Designing a minibinder against the Fe(2+) transporter FeoB

How do you cover a greasy patch that has charges of both signs around it? That was the problem at this site on FeoB, an Fe(2+) transporter from Chloroflexota, where leucines, alanines and tyrosines lay among glutamates and arginines on a largely helical surface.

Target sequence: MSDCILALAGNPNVGKSTIFNALTGMRQHIGNWPGKTVERKEGHVQVSGRTMTLVDLPGTYSLAARSLEEQIARDFIVRSQPKAVINVLDAANLERNLYLTAQLLETGARLILVLNMADVATSRGLVLNPHALSDELGCPAITMAASKGQGLAELRAALQGL

Starting 68-residue minibinder: QSKLEEIMLKIFAVIELNKPGDRTEEEEEEEDEEIIEILADTFTPEQLERLLKRRQKLRRRRRRRRRQ

Computed backbone of the complex, before any changes:
Amino acid sequence: MSDCILALAGNPNVGKSTIFNALTGMRQHIGNWPGKTVERKEGHVQVSGRTMTLVDLPGTYSLAARSLEEQIARDFIVRSQPKAVINVLDAANLERNLYLTAQLLETGARLILVLNMADVATSRGLVLNPHALSDELGCPAITMAASKGQGLAELRAALQGL
Amino acid sequence: QSKLEEIMLKIFAVIELNKPGDRTEEEEEEEDEEIIEILADTFTPEQLERLLKRRQKLRRRRRRRRRQ
Repeated sequence: MSDCILALAGNPNVGKSTIFNALTGMRQHIGNWPGKTVERKEGHVQVSGRTMTLVDLPGTYSLAARSLEEQIARDFIVRSQPKAVINVLDAANLERNLYLTAQLLETGARLILVLNMADVATSRGLVLNPHALSDELGCPAITMAASKGQGLAELRAALQGL
Repeated sequence: QSKLEEIMLKIFAVIELNKPGDRTEEEEEEEDEEIIEILADTFTPEQLERLLKRRQKLRRRRRRRRRQ
């Protein structure tokens, strides 16, 4: 398990880039995955006085490794063994997003769940129960409305427990 | 039963117990069709059958509790 690496995972279009930018700030390195034409973004996050590298994984719906993005994401998690995977979920489509979560948990990765777009979910009458999800899956679960700047402090607090 | 199957059952438990009780069987069948399509590349037909059977058991438990 790599003590200096964090991964950011999730389905496409769940607000992952907004959370990446909020955590890493202005110093980001953009390149390609080795031997691929898929963009790789990484940056630095301060965790309990340590500088950790946050790697932005391609958005995927599964780790079945059928697409190039799925192969990249699965290979990174299995081979690099990040200290934690920040799994960003669209709270307005939670069940579908949790299929990727199940596969991430199967790899043995330590997860922090971010139920993003919580404002959209609430406006649609959905009831979010992050505590029940956390208890059942054995990992922290927090809610965020990242586009509104809500929940970042809770995410940073969860990271400090690493 | 595989580790992934066990995790999926936990997810179903959290999701199903937090759904509104006034859902129709047609709505639930449509959800199941989506799950089959999504999970068919991950699980064998036998695993999918077990997962869907447990999902229906959770739905019946939820509906009975709300009728009482």

Every structure and outcome here reflects a computer model's picture of the interface, with nothing measured at the bench. Each variant was made from the baseline, meaning the best design up to that point.

1. The replacement p.Ile7Lys was predicted to bind much more weakly than the start. In binder helix 1, Ile7 had rested against target Ala102, Leu105 and Glu106, whereas lysine kept only Leu105 and formed no salt bridge. A charged group was probably a poor match for this largely nonpolar spot.

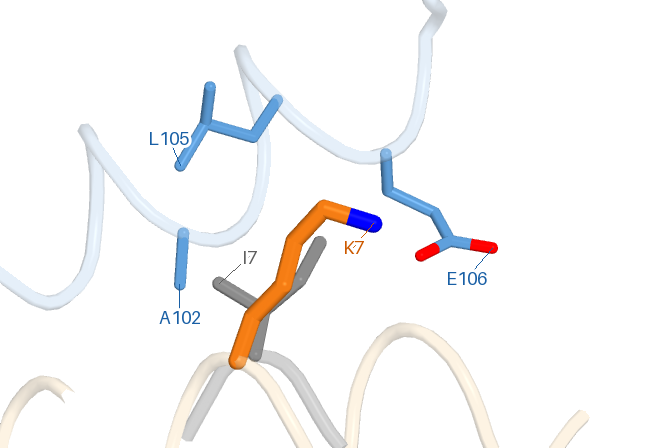
Close-up of p.Ile7Lys, with the old side chain gray, the new one orange, and target Ala102, Leu105 and Glu106 blue. Here and below, any dashes link polar atoms that lie close in one sampled model; the description keeps to bonds found in a majority of the models.

2. With p.Ile7Leu and p.Phe12Ile, both in helix 1, predicted affinity was lower. Leu7 kept the same target partners as isoleucine, while Ile12 lost the glancing contact that phenylalanine had made with target Glu95. Such small differences did not clearly explain the drop.

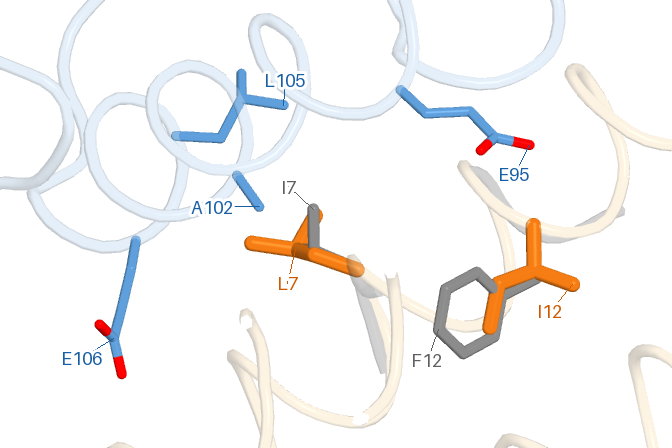
p.Ile7Leu and p.Phe12Ile with target Glu95, Ala102, Leu105 and Glu106.

3. Combining p.Ile11Phe and p.Asn18Gln in helix 1 was expected to reduce affinity. Phe11 added target Thr101 and Leu105 to isoleucine's Leu98, Ala102 and Leu137. Gln18 traded a hydrogen bond to target Asn129 for a backbone pairing with Val127. Binder Ile7 and Ile15 lost contacts, so the larger ring may have disturbed the seating of the helix.

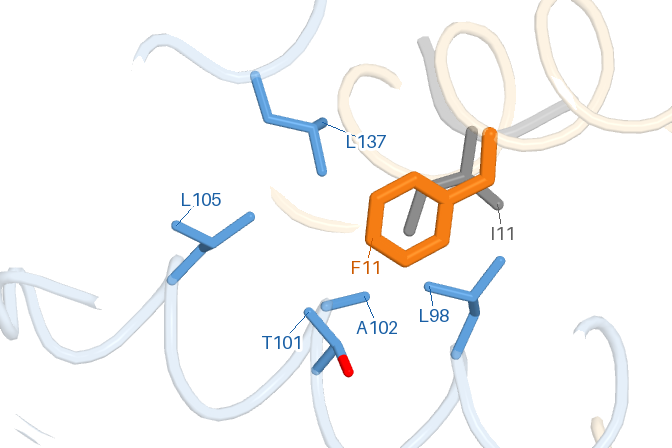
p.Ile11Phe among target Leu98, Thr101, Ala102, Leu105 and Leu137.

4. The variant carrying p.Ile38Leu and p.Asp41Gln in helix 2 was predicted to bind more tightly, and became the baseline. Leu38 kept isoleucine's contact with target Tyr99, added a hydrogen bond to it through the binder backbone, and reached Arg96. Gln41 gave up aspartate's salt bridge to target Arg66, while binder Thr42 gained a hydrogen bond to target Gln103. A better fit around Tyr99 may have outweighed the lost ion pair, though neither replacement was tested alone.

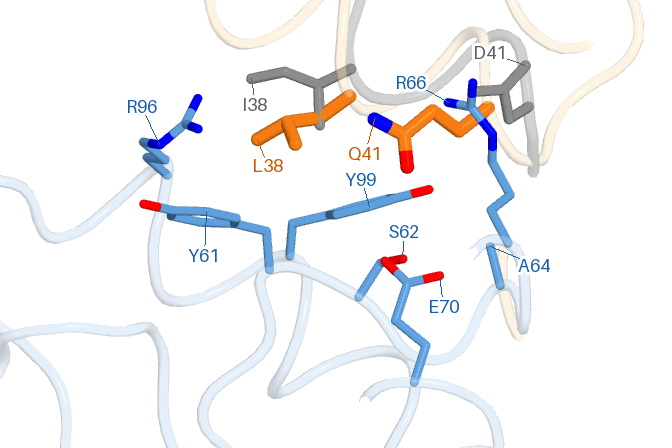
p.Ile38Leu and p.Asp41Gln with target residues including Arg66, Arg96 and Tyr99.

5. Predicted affinity was higher with p.Asn18Met, which was carried forward. At the end of helix 1, asparagine's hydrogen bond to target Asn129 gave way to packing against Val127 and Asn129, plus a hydrogen bond between the Met18 and Val127 backbones. Binder Pro20 also met target Gly125. The flexible, nonpolar side chain probably helped the binder settle along this target loop.

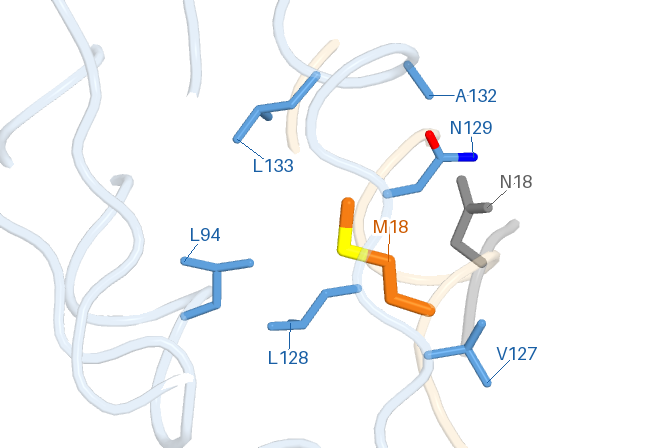
p.Asn18Met near target Leu94, Val127, Leu128, Asn129 and Leu133.

6. Together, p.Leu4Tyr and p.Arg55Val were expected to reduce affinity sharply. In helix 1, Tyr4 retained target Ala102, Gln103 and Glu106, adding Tyr99 and a hydrogen bond to Gln103. In helix 3, Val55 lost arginine's salt bridge to target Glu95. Leaving that carboxylate without its partner was a plausible cost, although the Leu38 hydrogen bond in the binder also disappeared.

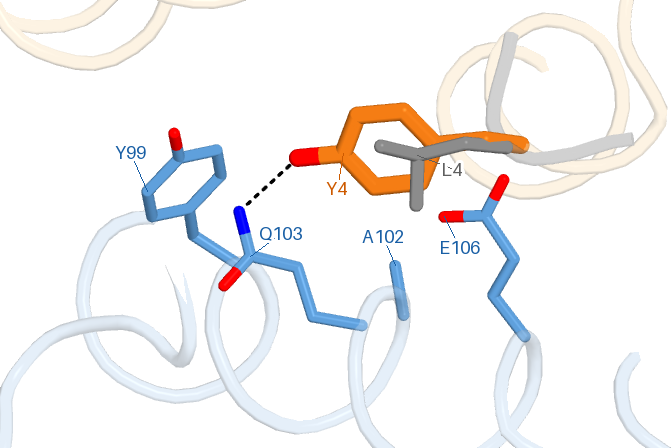
p.Leu4Tyr with target Tyr99, Ala102, Gln103 and Glu106.

7. For p.Leu38Ile with p.Arg55Tyr, predicted affinity was far lower. Returning to isoleucine removed the contact with target Arg96 and the hydrogen bond to Tyr99. Tyr55 found no lasting partner in place of the salt bridge to target Glu95. Either loss could have contributed.

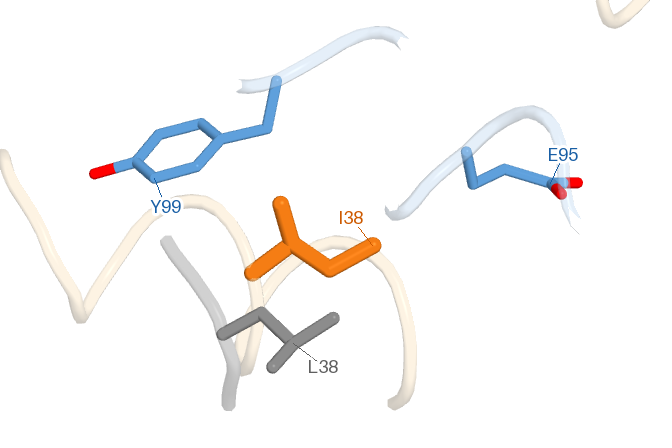
p.Leu38Ile with target Glu95 and Tyr99, the old binder superimposed on the new pose.

8. On its own, p.Ile35Leu in helix 2 was predicted to bind more weakly. Ile35 had lain against target Glu95, which leucine only grazed, and binder Glu16 came close to that same negative charge. The two side chains are isomers, so the position of the branch apparently mattered.

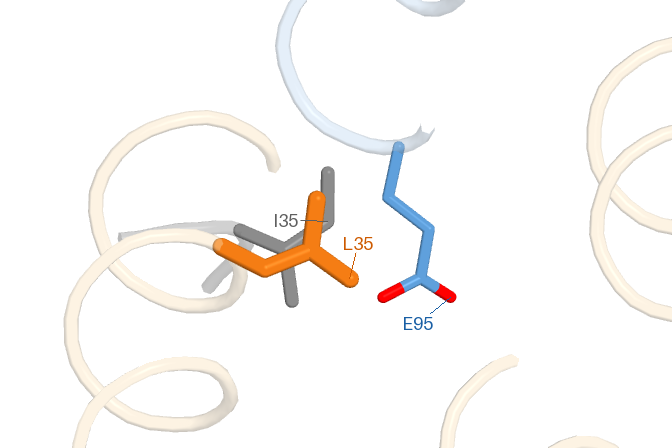
p.Ile35Leu beside target Glu95.

9. Pairing p.Phe12Ala with p.Leu38Phe gave a much lower predicted affinity. Ala12 lost the light touch on target Glu95. Phe38 reached target Tyr61 as well as Arg96 and Tyr99, but its backbone hydrogen bond vanished, as did the salt bridge from binder Glu34 to Arg96. The new ring may have crowded that region, and removing Phe12 may have added to the cost.

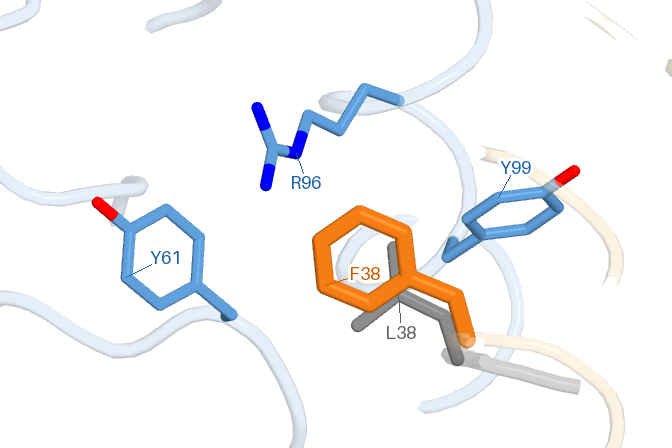
p.Leu38Phe with target Tyr61, Arg96 and Tyr99.

10. A variant with p.Gln41Tyr and p.Arg55Glu was predicted to bind far more weakly. Tyr41 leaned on target Arg66, which glutamine had only brushed. Glu55 turned the salt bridge with target Glu95 into a meeting of like charges, with binder Glu16 also nearby. Repulsion was a likely cause, consistent with the earlier losses of Arg55, though each came with a second replacement.

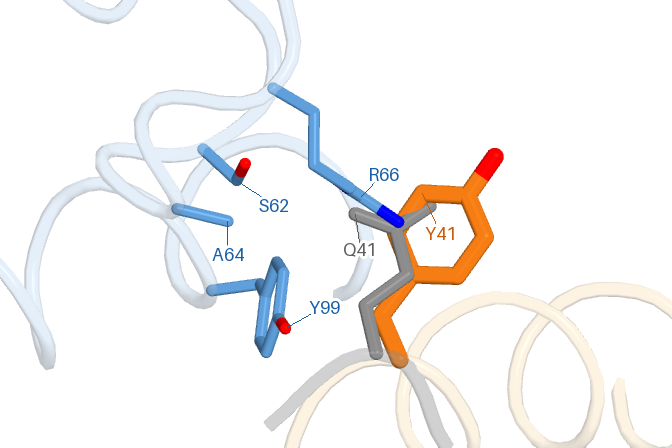
p.Gln41Tyr near target Ser62, Ala64, Arg66 and Tyr99.

11. Introducing p.Val14Arg and p.Leu39Ala was expected to reduce affinity greatly. In helix 1, Arg14 formed a salt bridge with target Glu136 but lost valine's contact with Leu133. In helix 2, Ala39 scarcely reached target Tyr99, against which leucine had rested. The new ion pair apparently could not make up for the lost nonpolar packing.

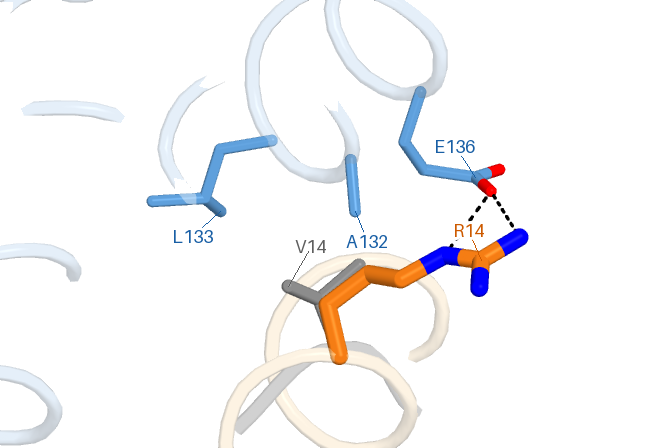
p.Val14Arg with target Ala132, Leu133 and Glu136.

12. Predicted affinity was lower for p.Val14Tyr plus p.Leu38Glu. Tyr14 left target Glu136, spread across Leu94, Ala132 and Leu133, and hydrogen-bonded to the Asn129 backbone. Glu38 kept target Tyr99 and formed a salt bridge with Arg96. However, binder Met18 lost its packing against target Val127 and Asn129, suggesting that tyrosine competed with it for space.

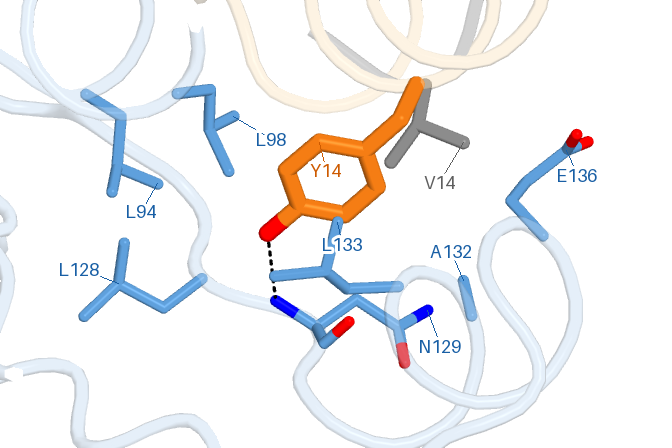
p.Val14Tyr among target residues including Leu94, Asn129, Ala132 and Leu133.

13. The single replacement p.Met8Phe in helix 1 was expected to reduce affinity. Both side chains touched target Tyr99 and Ala102, so the contacts offered no clear explanation. Flexible methionine may simply have fitted better than a rigid ring.

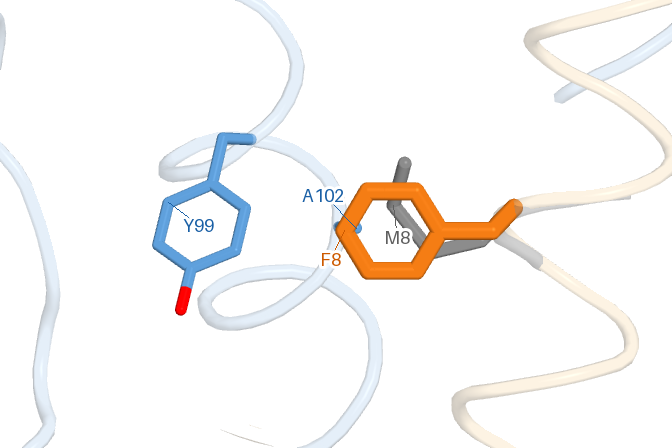
p.Met8Phe beside target Tyr99 and Ala102.

14. With p.Thr42Met in helix 2, the design was predicted to bind more weakly. Threonine had hydrogen-bonded to target Tyr99 and Gln103, whereas methionine merely lay against them. Binder Leu38 also lost its hydrogen bond to Tyr99. This spot seemed to suit a small hydroxyl-bearing residue better than added bulk.

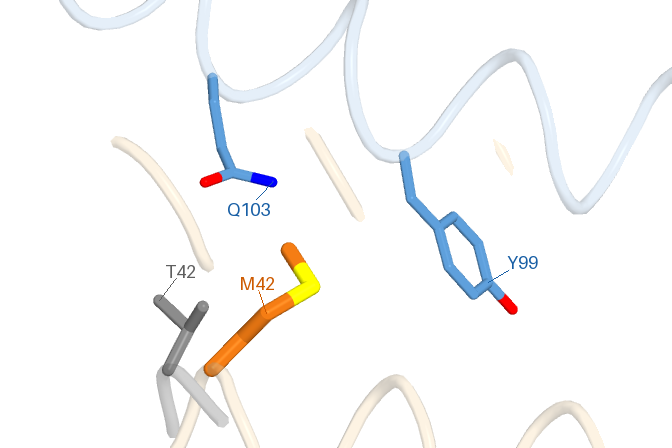
p.Thr42Met with target Tyr99 and Gln103.

15. The helix 1 pair p.Val14Leu and p.Ile15Val was expected to enhance affinity, and both joined the baseline. Leu14 added target Ala132 to Leu133 and Glu136. The smaller Val15 kept target Glu95 but released Leu94 and Leu98, while binder Met18 gained target Leu128 and Leu133. Redistributing nonpolar volume may have improved the fit, but the two contributions could not be separated.

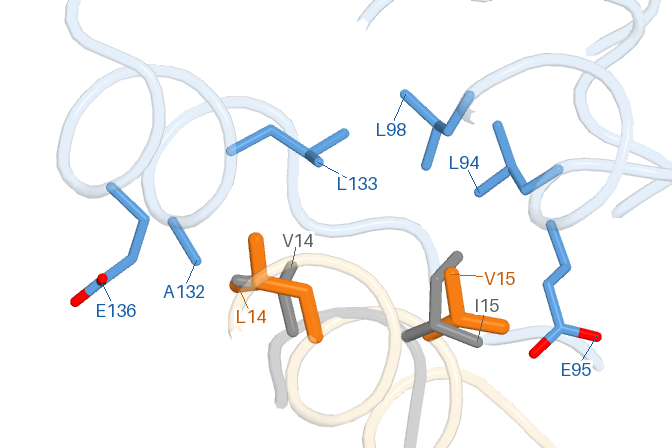
p.Val14Leu and p.Ile15Val with target Leu94, Glu95, Leu98, Ala132, Leu133 and Glu136.

16. When p.Glu34Arg accompanied p.Leu38Phe in helix 2, predicted affinity was lower. Arg34 put a positive charge beside target Arg96, where glutamate had made a salt bridge. Phe38 added target Tyr61 and this time kept the hydrogen bond to Tyr99. The charge reversal was a reasonable suspect, though the ring could have contributed.

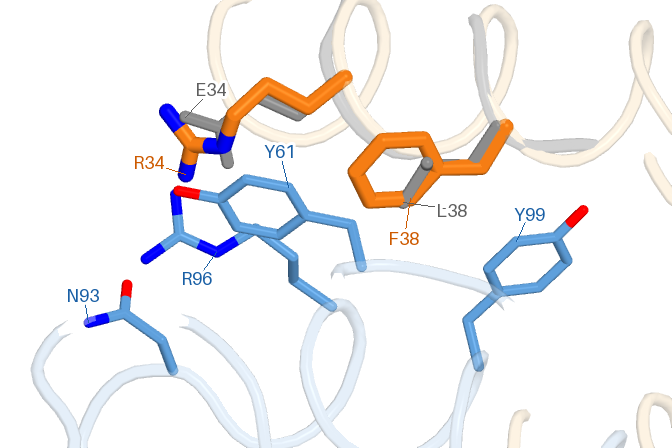
p.Glu34Arg and p.Leu38Phe near target Tyr61, Asn93, Arg96 and Tyr99.

17. Predicted affinity was essentially unchanged by p.Ile7Leu with p.Thr44Ser, so the baseline stayed. Leu7 touched target Ala102 and Leu105 just as isoleucine had, and binder loop position 44 made no lasting target contact either way. This hinted that losing Phe12 had been the problem in variant 2, although the baseline differed.

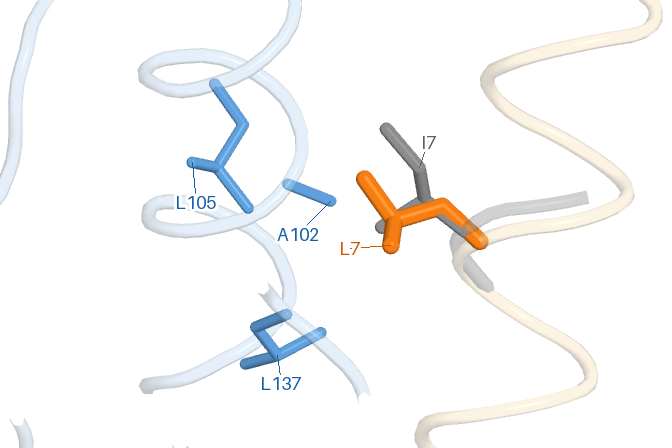
p.Ile7Leu with target Ala102, Leu105 and Leu137.

18. The combination of p.Met18Tyr and p.Thr42Tyr was predicted to bind much more weakly. Tyr18 hydrogen-bonded to the target's Asn129 backbone but lost Leu133 and the backbone pairing with Val127. Tyr42 exchanged threonine's hydrogen bond to target Tyr99 for one to Ser62. Either ring may have been too bulky to preserve the earlier fit.

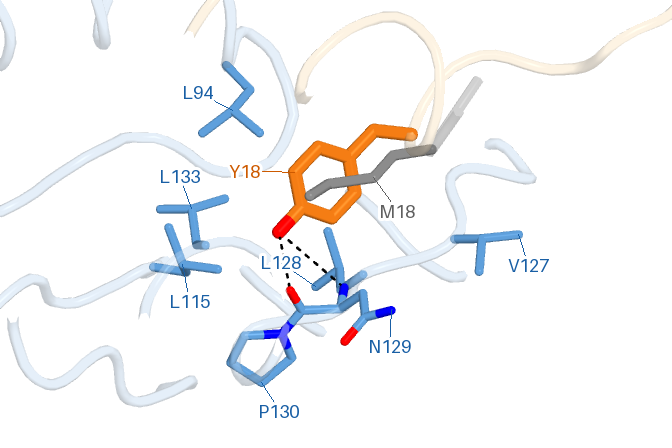
p.Met18Tyr among target residues including Leu94, Val127, Asn129 and Leu133.

The best design was variant 15, which carried p.Val14Leu, p.Ile15Val, p.Asn18Met, p.Ile38Leu and p.Asp41Gln. It was predicted to bind much more tightly than the start, and its interface was modelled with confidence.

Final sequence: QSKLEEIMLKIFALVELMKPGDRTEEEEEEEDEEIIELLAQTFTPEQLERLLKRRQKLRRRRRRRRRQ

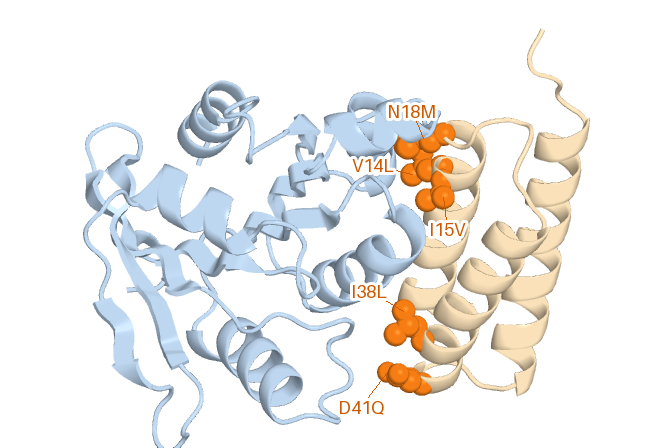
The whole final complex, with the target pale blue, the binder pale orange, and side chains that differ from the start as orange spheres.

So what did this target want? The predictions favored a mostly aliphatic face on binder helix 1, with Leu4, Ile7 (or leucine), Met8 and Ile11 around target Ala102, followed by Leu14 paired with Val15. Flexible Met18 against the target's Val127 loop was the only gain isolated by a single replacement. On helix 2, they favored binder Ile35 against target Glu95, and binder Leu38, Leu39 and hydrogen-bonding Thr42 around target Tyr99. They also appeared to favor complementary charges, with binder Glu34 facing target Arg96 and binder Arg55 facing target Glu95, although that evidence came from paired replacements.

The predictions disfavored lysine at binder position 7, leucine at 35, methionine at 42, and designs that removed Phe12 or broke either of those salt bridges. Every variant that introduced an aromatic ring also had lower predicted affinity, often despite new contacts, though only p.Met8Phe was tested alone. Overall, they favored modest adjustments of nonpolar shape that preserved the polar interactions with target Glu95, Arg96 and Tyr99.